Biochemist: The target is the lysine biosynthesis protein LysW from Streptomyces: MDKVACAHCGQDWVRCYERKDTGRKFFLCPECESVWDLEDDLQEDTDMYLSEYLLTGDPAKDWEIITPCG

The starting nanobody, numbered sequentially along its chain, is: EVQLVESGGGLVKPGGSLRLSCAASGFTVEHAPMAWFRQAPGKEREFVSAIYFRGTANYADSVKGRFTISRDNAKNSLYLQMNSLRAEDTAVYYCARRVATEDGGVVYGYYYWGQGTLVTVSS

Modelled complex:
């Protein structure tokens, strides 16, 4: 899969993840934790962060409930 | 190589204020998600506040309106201004940075923690 640079921070590649609770796929920059939904244009900025997307109430647990696509 | 050193904790009376500092090294605070957590005796570590790339801040409901997270990029430091302190704010406060690393083709996110600074709110 071709790498897409994070349009928000420019510090890492955007990668596909899937939330375990719903199975819904989304894109995430691991460095700044910006999130794009599946239909979003990855070349455009986003104002959504992982903690707001998941709403776990504890950002320390966010990565426990997501998994890489595939 | 990442290091986080908290300071500024101490004894303060209810209604008082305290400012915590976290000196960071091994990375630039400006572009990393940074957070404060706290742990009171006998309780699990709980989220207090986070700050993101462009300065957007989140707060736990229990501290919203009383605590302010900030950073100083020139000093590579994170701060927590705590106002209107209450006895239930007594805890060890931890500075934390979200770290994402690749292992076996899978990217993991975890917090890298400082050693903590004790805040005691008591008459």
């Amino acid at each position: 899969m071709d790498k897409v640079a994070c349009a928000h921070c420019g510090q890492d590649w955007v990668r596909c993840y899937e939330r375990k609770d719903t199975g819904r796929k989304f894109f995430l920059c691991p460095e700044c934790e910006s999130v794009w939904d599946l239909e979003d244009d990855l070349q455009e900025d986003t104002d959504m962060y992982l903690s707001e997307y998941l709403l776990t109430g504890d950002p320390a647990k966010d990565w426990e409930i997501i998994t890489p696509c595939g | 190589e990442v290091q986080l050193v908290e300071s500024g904790g101490g004894l303060v009376k209810p209604g008082g204020s305290l400012r915590l500092s976290c000196a960071a090294s091994g990375f630039t605070v400006e572009h990393a998600p940074m957070a404060w957590f706290r742990q009171a005796p006998g309780k699990e570590r709980e989220f207090v506040s986070a700050i993101y790339f462009r300065g957007t801040a989140n707060y736990a409901d229990s501290v919203k309106g009383r605590f302010t997270i900030s950073r100083d990029n020139a000093k590579n430091s994170l701060y927590l201004q705590m106002n209107s302190l209450r006895a239930e704010d007594t805890a060890v406060y931890y500075c934390a940075r979200r770290v994402a690393t690749e292992d076996g083709g899978v990217v993991y996110g975890y917090y890298y923690w400082g050693q903590g600074t004790l805040v005691t709110v008591s008459s």

How does it sit?

Structural biologist: Its CDR1 meets target Q11 and C32, CDR2 lies against H8, D45 and Y49, and CDR3 reaches P30, E31, E33 and W63. Framework phenylalanines cover target P59 and A60. All structures and binding outcomes here are predicted, not measured.

Biochemist: That is our first reference. In CDR3, G109 grazes target W63. Is predicted binding increased, decreased or unchanged by G109→P?

Structural biologist: Decreased. No reliable pose emerges, but proline may forbid a backbone shape that glycine allows.

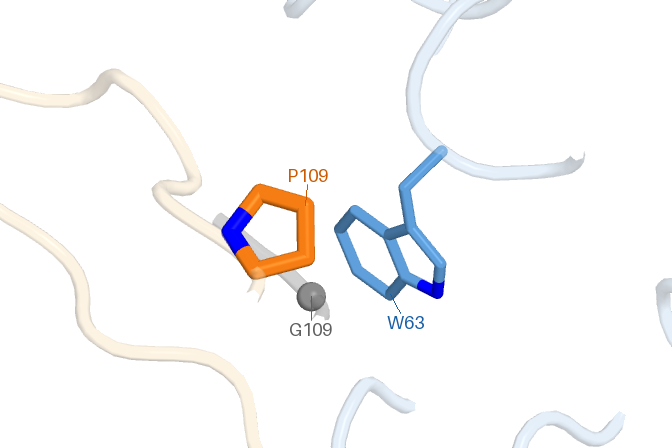
G109→P overlaid on the reference pose near target W63, with the old side chain gray, the new orange and target residues blue. Throughout, dashed lines are the polar contacts of just the one model drawn; the text counts only contacts that most of the models share.

Biochemist: CDR2's N58 brushes target S51 and E52. CDR3's R98 salt-bridges target E33, rests on W63 and hydrogen-bonds to P59's backbone. How is modelled binding affected by N58→F with R98→K?

Structural biologist: Positively, so this mutant becomes the reference. F58 lies against target Y49 and E52, while K98 touches E33 and bonds to the target's P30 backbone. Binder F47 also gains target D58. Added aromatic packing may help, but neither mutation can be credited alone.

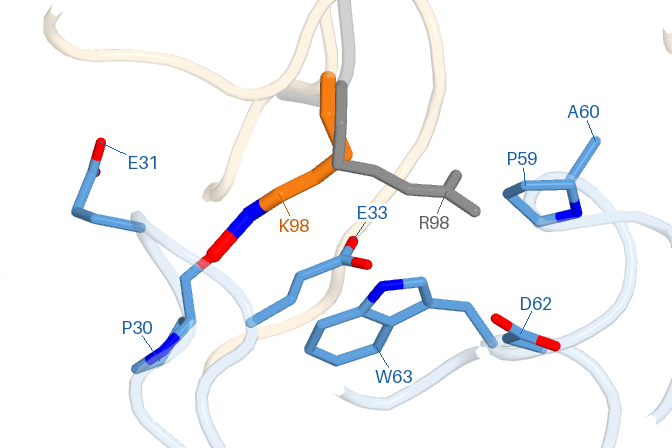
R98→K among target P30, E33, P59 and W63.

Biochemist: Y52 in CDR2 leans on target Y49. What net effect is expected from Y52→W?

Structural biologist: A large net loss in binding, with no dependable placement of the binder. The bigger ring system may not fit.

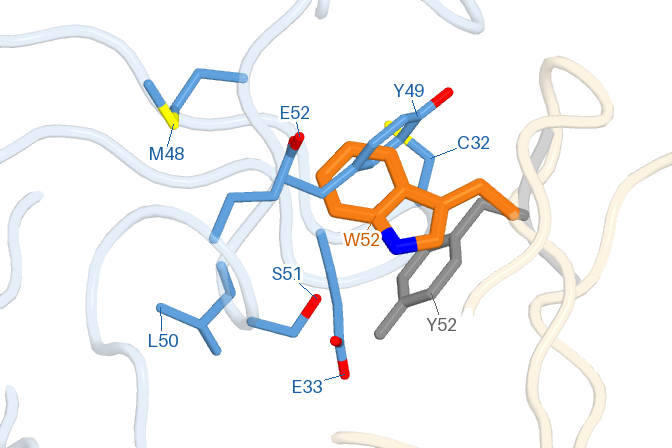
Y52→W overlaid on the reference pose, near target E33, Y49 and S51.

Biochemist: V29 in CDR1 has no lasting target contact. Does the V29→K mutant lose or gain affinity?

Structural biologist: It gains predicted affinity and becomes the reference. The lysine salt-bridges target D12, bonds to Q11's backbone and lies along Q11 and E31. Neighbouring contacts rearrange, and binder F53 leaves target H8 and C9. A long, positive side chain apparently reaches an acid that valine cannot use.

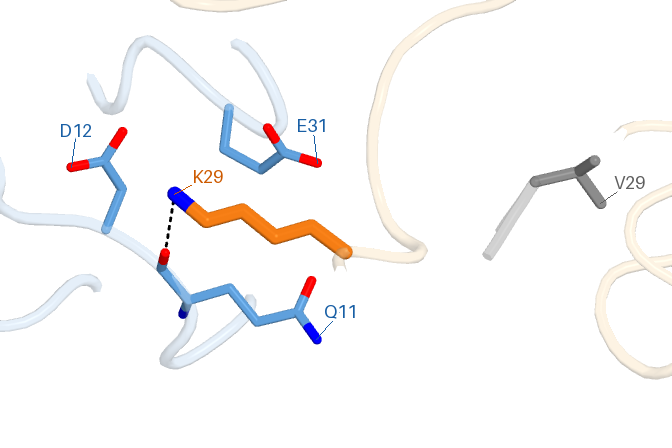
V29→K with target Q11, D12 and E31, the earlier binder overlaid on the new pose.

Biochemist: A32 in CDR1 only skims target E31. Would A32→Y compromise the binder's hold?

Structural biologist: Yes, the predicted hold weakens. Tyrosine still only skims E31, while binder H31 loses its hydrogen bond to target Q11 and its contact with C32. The bulk probably disturbs the loop for little return.

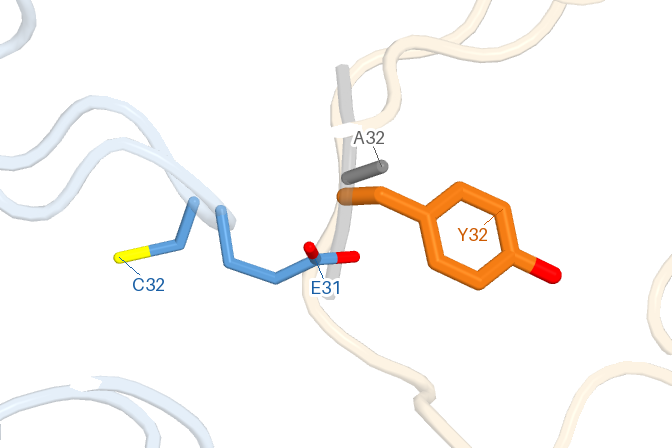
A32→Y beside target E31 and C32.

Biochemist: E30 in CDR1 bonds through its backbone to target Q11. Does E30→S make the binder stickier?

Structural biologist: Yes, stickier in the prediction, and it carries forward. Serine keeps that bond and adds a side-chain bond to target Q11 and a backbone bond to E31. Binder H31's backbone also engages Q11. Removing a negative charge near the target's acids may contribute.

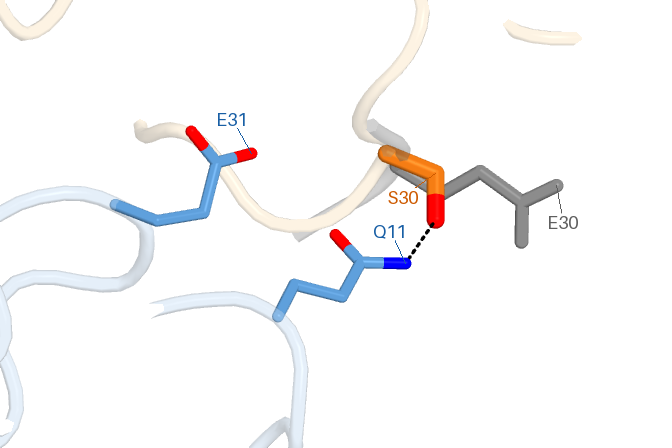
E30→S beside target Q11 and E31.

Biochemist: V106 in CDR3 sits against target P68. How would you classify binding after V106→L?

Structural biologist: Increased, as modelled, making this the reference. Leucine meets the same proline. Its extra reach may improve the fit, though the contacts alone do not explain the gain.

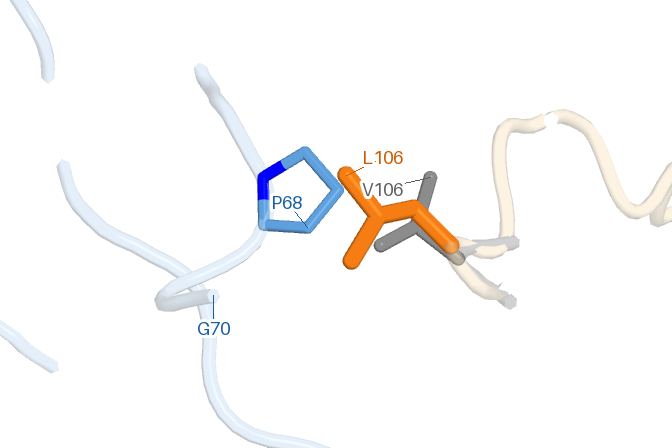
V106→L near target P68 and G70.

Biochemist: Its neighbour V107 nestles against target R15 and P30, with a backbone bond to Y17. How does V107→D affect predicted binding?

Structural biologist: Very negatively. Aspartate holds no stable contact, and binder L106 loses target P68. Even with an arginine nearby, this spot seems to need nonpolar packing, and a carboxylate is costly to bury.

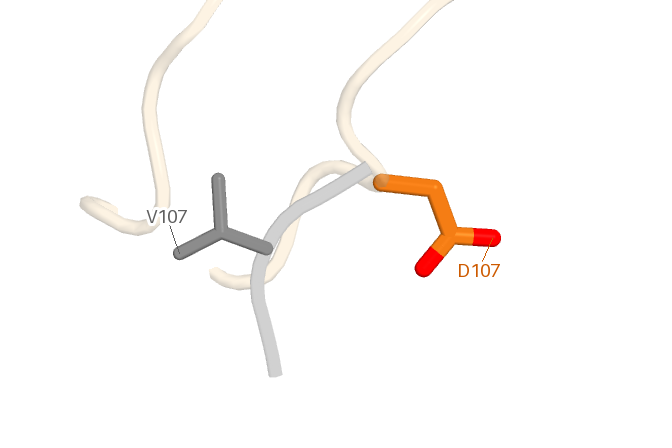
V107→D, with the earlier binder overlaid on the new pose and no target residue close enough to draw.

Biochemist: In CDR1, H31 touches target C9, Q11, E31 and C32, hydrogen-bonding to Q11 and E31. A32's backbone also bonds to target E31. What is the net effect of H31→L with A32→H?

Structural biologist: A large computed loss. L31 retains only packing against target C9 and Q11. H32 bonds to target E31, but binder S30 loses its hydrogen bonds. The loop's polar network seems to unravel, through either mutation or both.

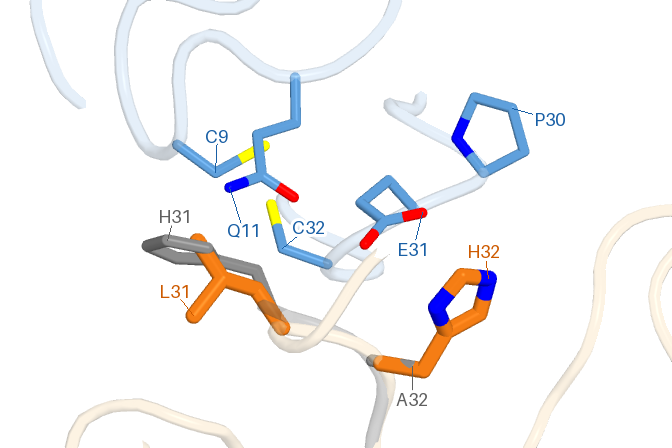
H31→L and A32→H near target C9, Q11, E31 and C32.

Biochemist: Back in CDR3, G109 still just grazes target W63. Does G109→Y gain or lose affinity against the reference?

Structural biologist: It is predicted to lose a great deal. Tyrosine does settle against W63, but binder L106 loses target P68 and binder F47 loses target A60. Together with the proline mutant, this suggests the loop needs glycine's small size or flexibility.

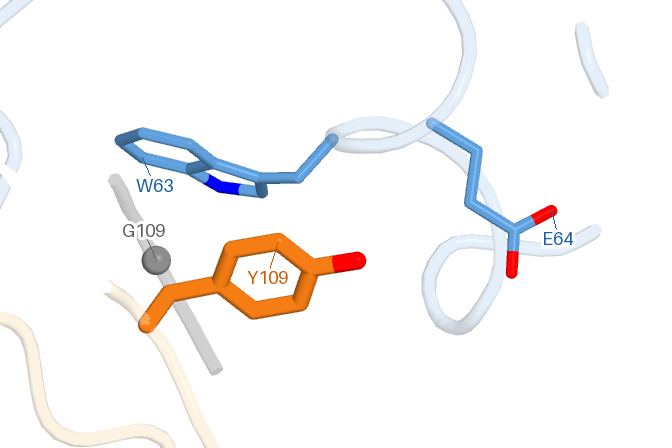
G109→Y beside target W63 and E64.

Biochemist: Binder A32 bonds to target E31, and binder V107 contacts target R15, Y17 and P30. Would A32→R with V107→Q loosen the hold?

Structural biologist: Yes, severely, according to the prediction, which finds no convincing pose. Crowding at 32 and polarity at 107 both fit the earlier single mutants, but their shares cannot be separated.

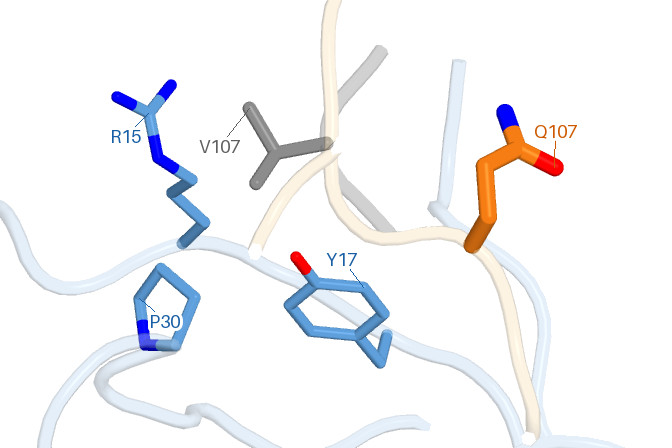
V107→Q overlaid on the reference pose, near target R15, Y17 and P30.

Biochemist: CDR2's Y52 now lies against target E33, Y49 and S51, hydrogen-bonding to E33 and S51. Is the binder stickier with Y52→Q?

Structural biologist: No, it is modelled as far less sticky. Glutamine keeps only target Y49, and binder R54 loses its backbone bond to that residue. Although polar, glutamine probably cannot reach where tyrosine's hydroxyl does.

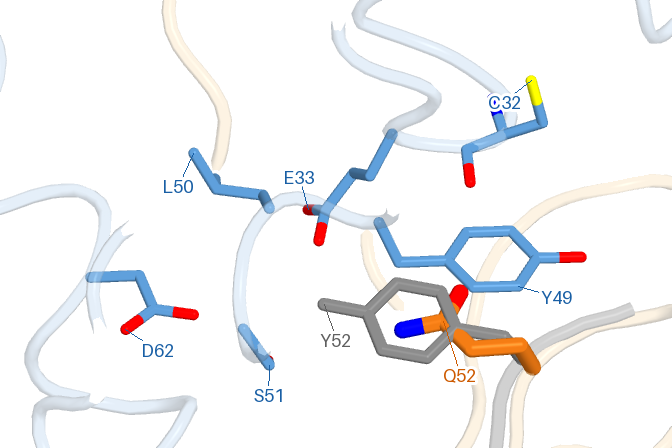
Y52→Q among target E33, Y49 and S51.

Biochemist: Starting from those same tyrosine contacts, does Y52→M increase binding, decrease it or leave it unchanged?

Structural biologist: Predicted binding decreases sharply. Methionine likewise touches only target Y49, without the hydrogen bonds. Hydrophobicity alone appears insufficient, and with tryptophan also faring poorly, the site seems to select both tyrosine's shape and its hydroxyl.

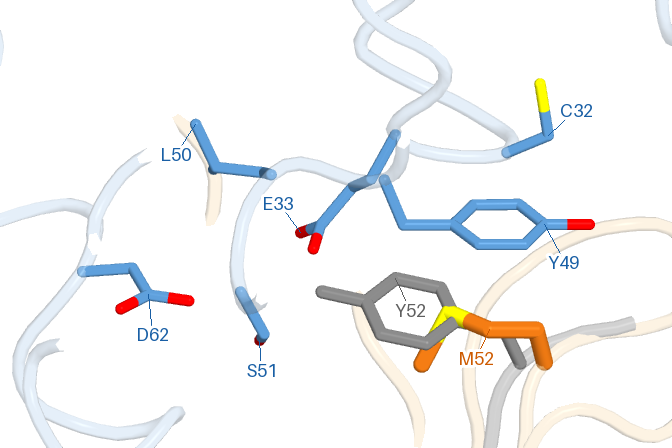
Y52→M among target E33, Y49 and S51.

Biochemist: With binder A32 bonded to target E31, and binder Y52 to target E33 and S51, what net change comes from A32→L with Y52→K?

Structural biologist: A large loss in expected binding. There is no trustworthy pose to interpret. Added bulk in CDR1, the missing ring in CDR2, or both could be responsible.

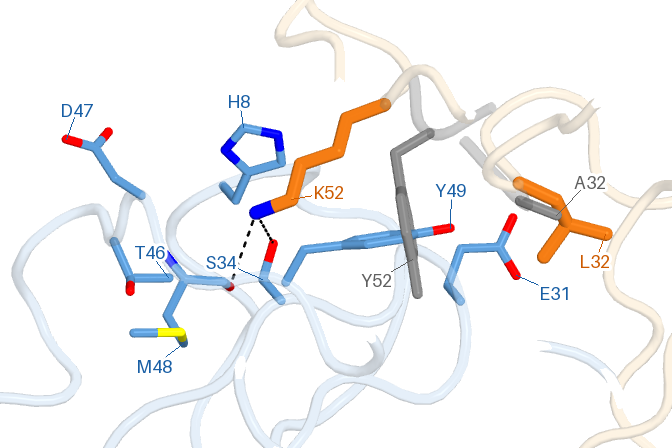
Y52→K and A32→L, with target H8, E31, D47 and Y49.

Biochemist: K98 in CDR3 now salt-bridges target E33. Does K98→Y lose or gain affinity?

Structural biologist: It loses heavily in the prediction, and the binder's placement becomes uncertain. Tyrosine removes the positive charge that both lysine and arginine offer that acid, and its ring may crowd the site.

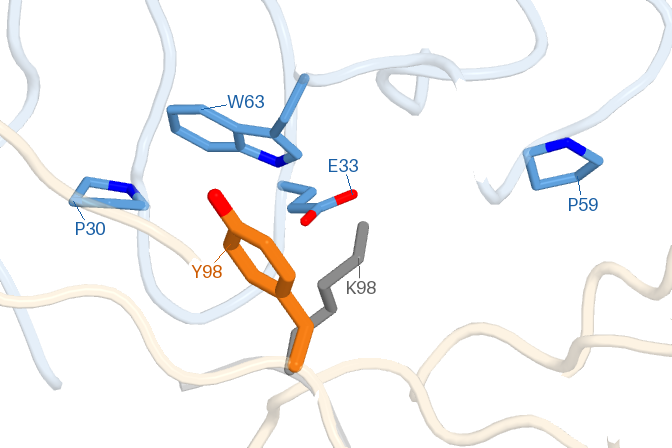
K98→Y overlaid on the reference pose, near target P30, E33, P59 and W63.

Biochemist: R54 in CDR2 salt-bridges target D45, touches and hydrogen-bonds to H8, and bonds through its backbone to Y49. Would R54→K compromise the hold?

Structural biologist: Unlikely; the computed hold stays about the same, and the reference keeps arginine. Lysine preserves the salt bridge and backbone bond, giving up the hydrogen bond to target H8 while adding packing against Y49. The shared charge is probably what counts.

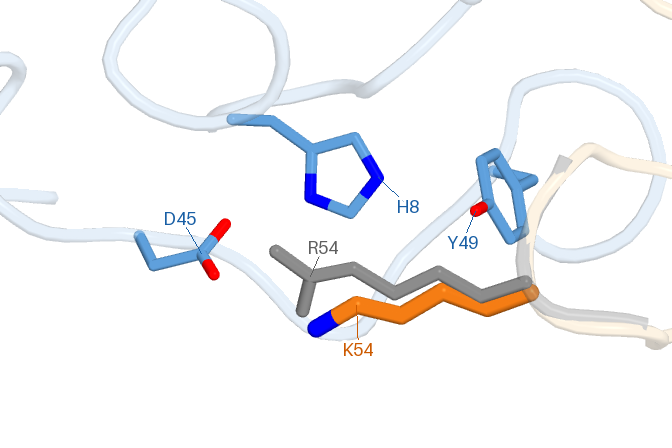
R54→K beside target H8, D45 and Y49.

Biochemist: Which design ranks best overall?

Structural biologist: The one carrying V29→K, E30→S, N58→F, R98→K and V106→L. It is predicted to bind far better than the start, with a confidently modelled interface.

Its sequence is: EVQLVESGGGLVKPGGSLRLSCAASGFTKSHAPMAWFRQAPGKEREFVSAIYFRGTAFYADSVKGRFTISRDNAKNSLYLQMNSLRAEDTAVYYCARKVATEDGGLVYGYYYWGQGTLVTVSS

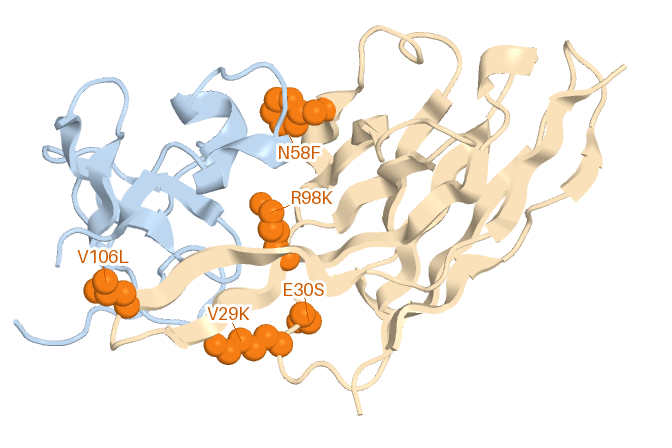
The final complex, with the target pale blue, the binder pale orange and side chains that differ from the start as orange spheres.

Biochemist: What does this target want from a binder?

Structural biologist: The predictions favor positive side chains facing its acids: binder K29, R97 and K98 against target D12, E31 and E33 respectively, and arginine or lysine at 54 against target D45. They favor serine at 30 and the retained H31 for CDR1's hydrogen bonds to target Q11 and E31, and tyrosine at 52 to combine ring packing with bonds to target E33 and S51.

Nonpolar contacts complete the interface, with binder L106 on target P68, binder V107 on target R15 and P30, and binder F58, tested only alongside K98, on target S51 and P59.

They disfavor bulk at binder position 32, polar replacements at 107, losing the charge at 98, and replacing Y52 or G109. A new contact appears to be worth little when it costs the neighbouring residues theirs.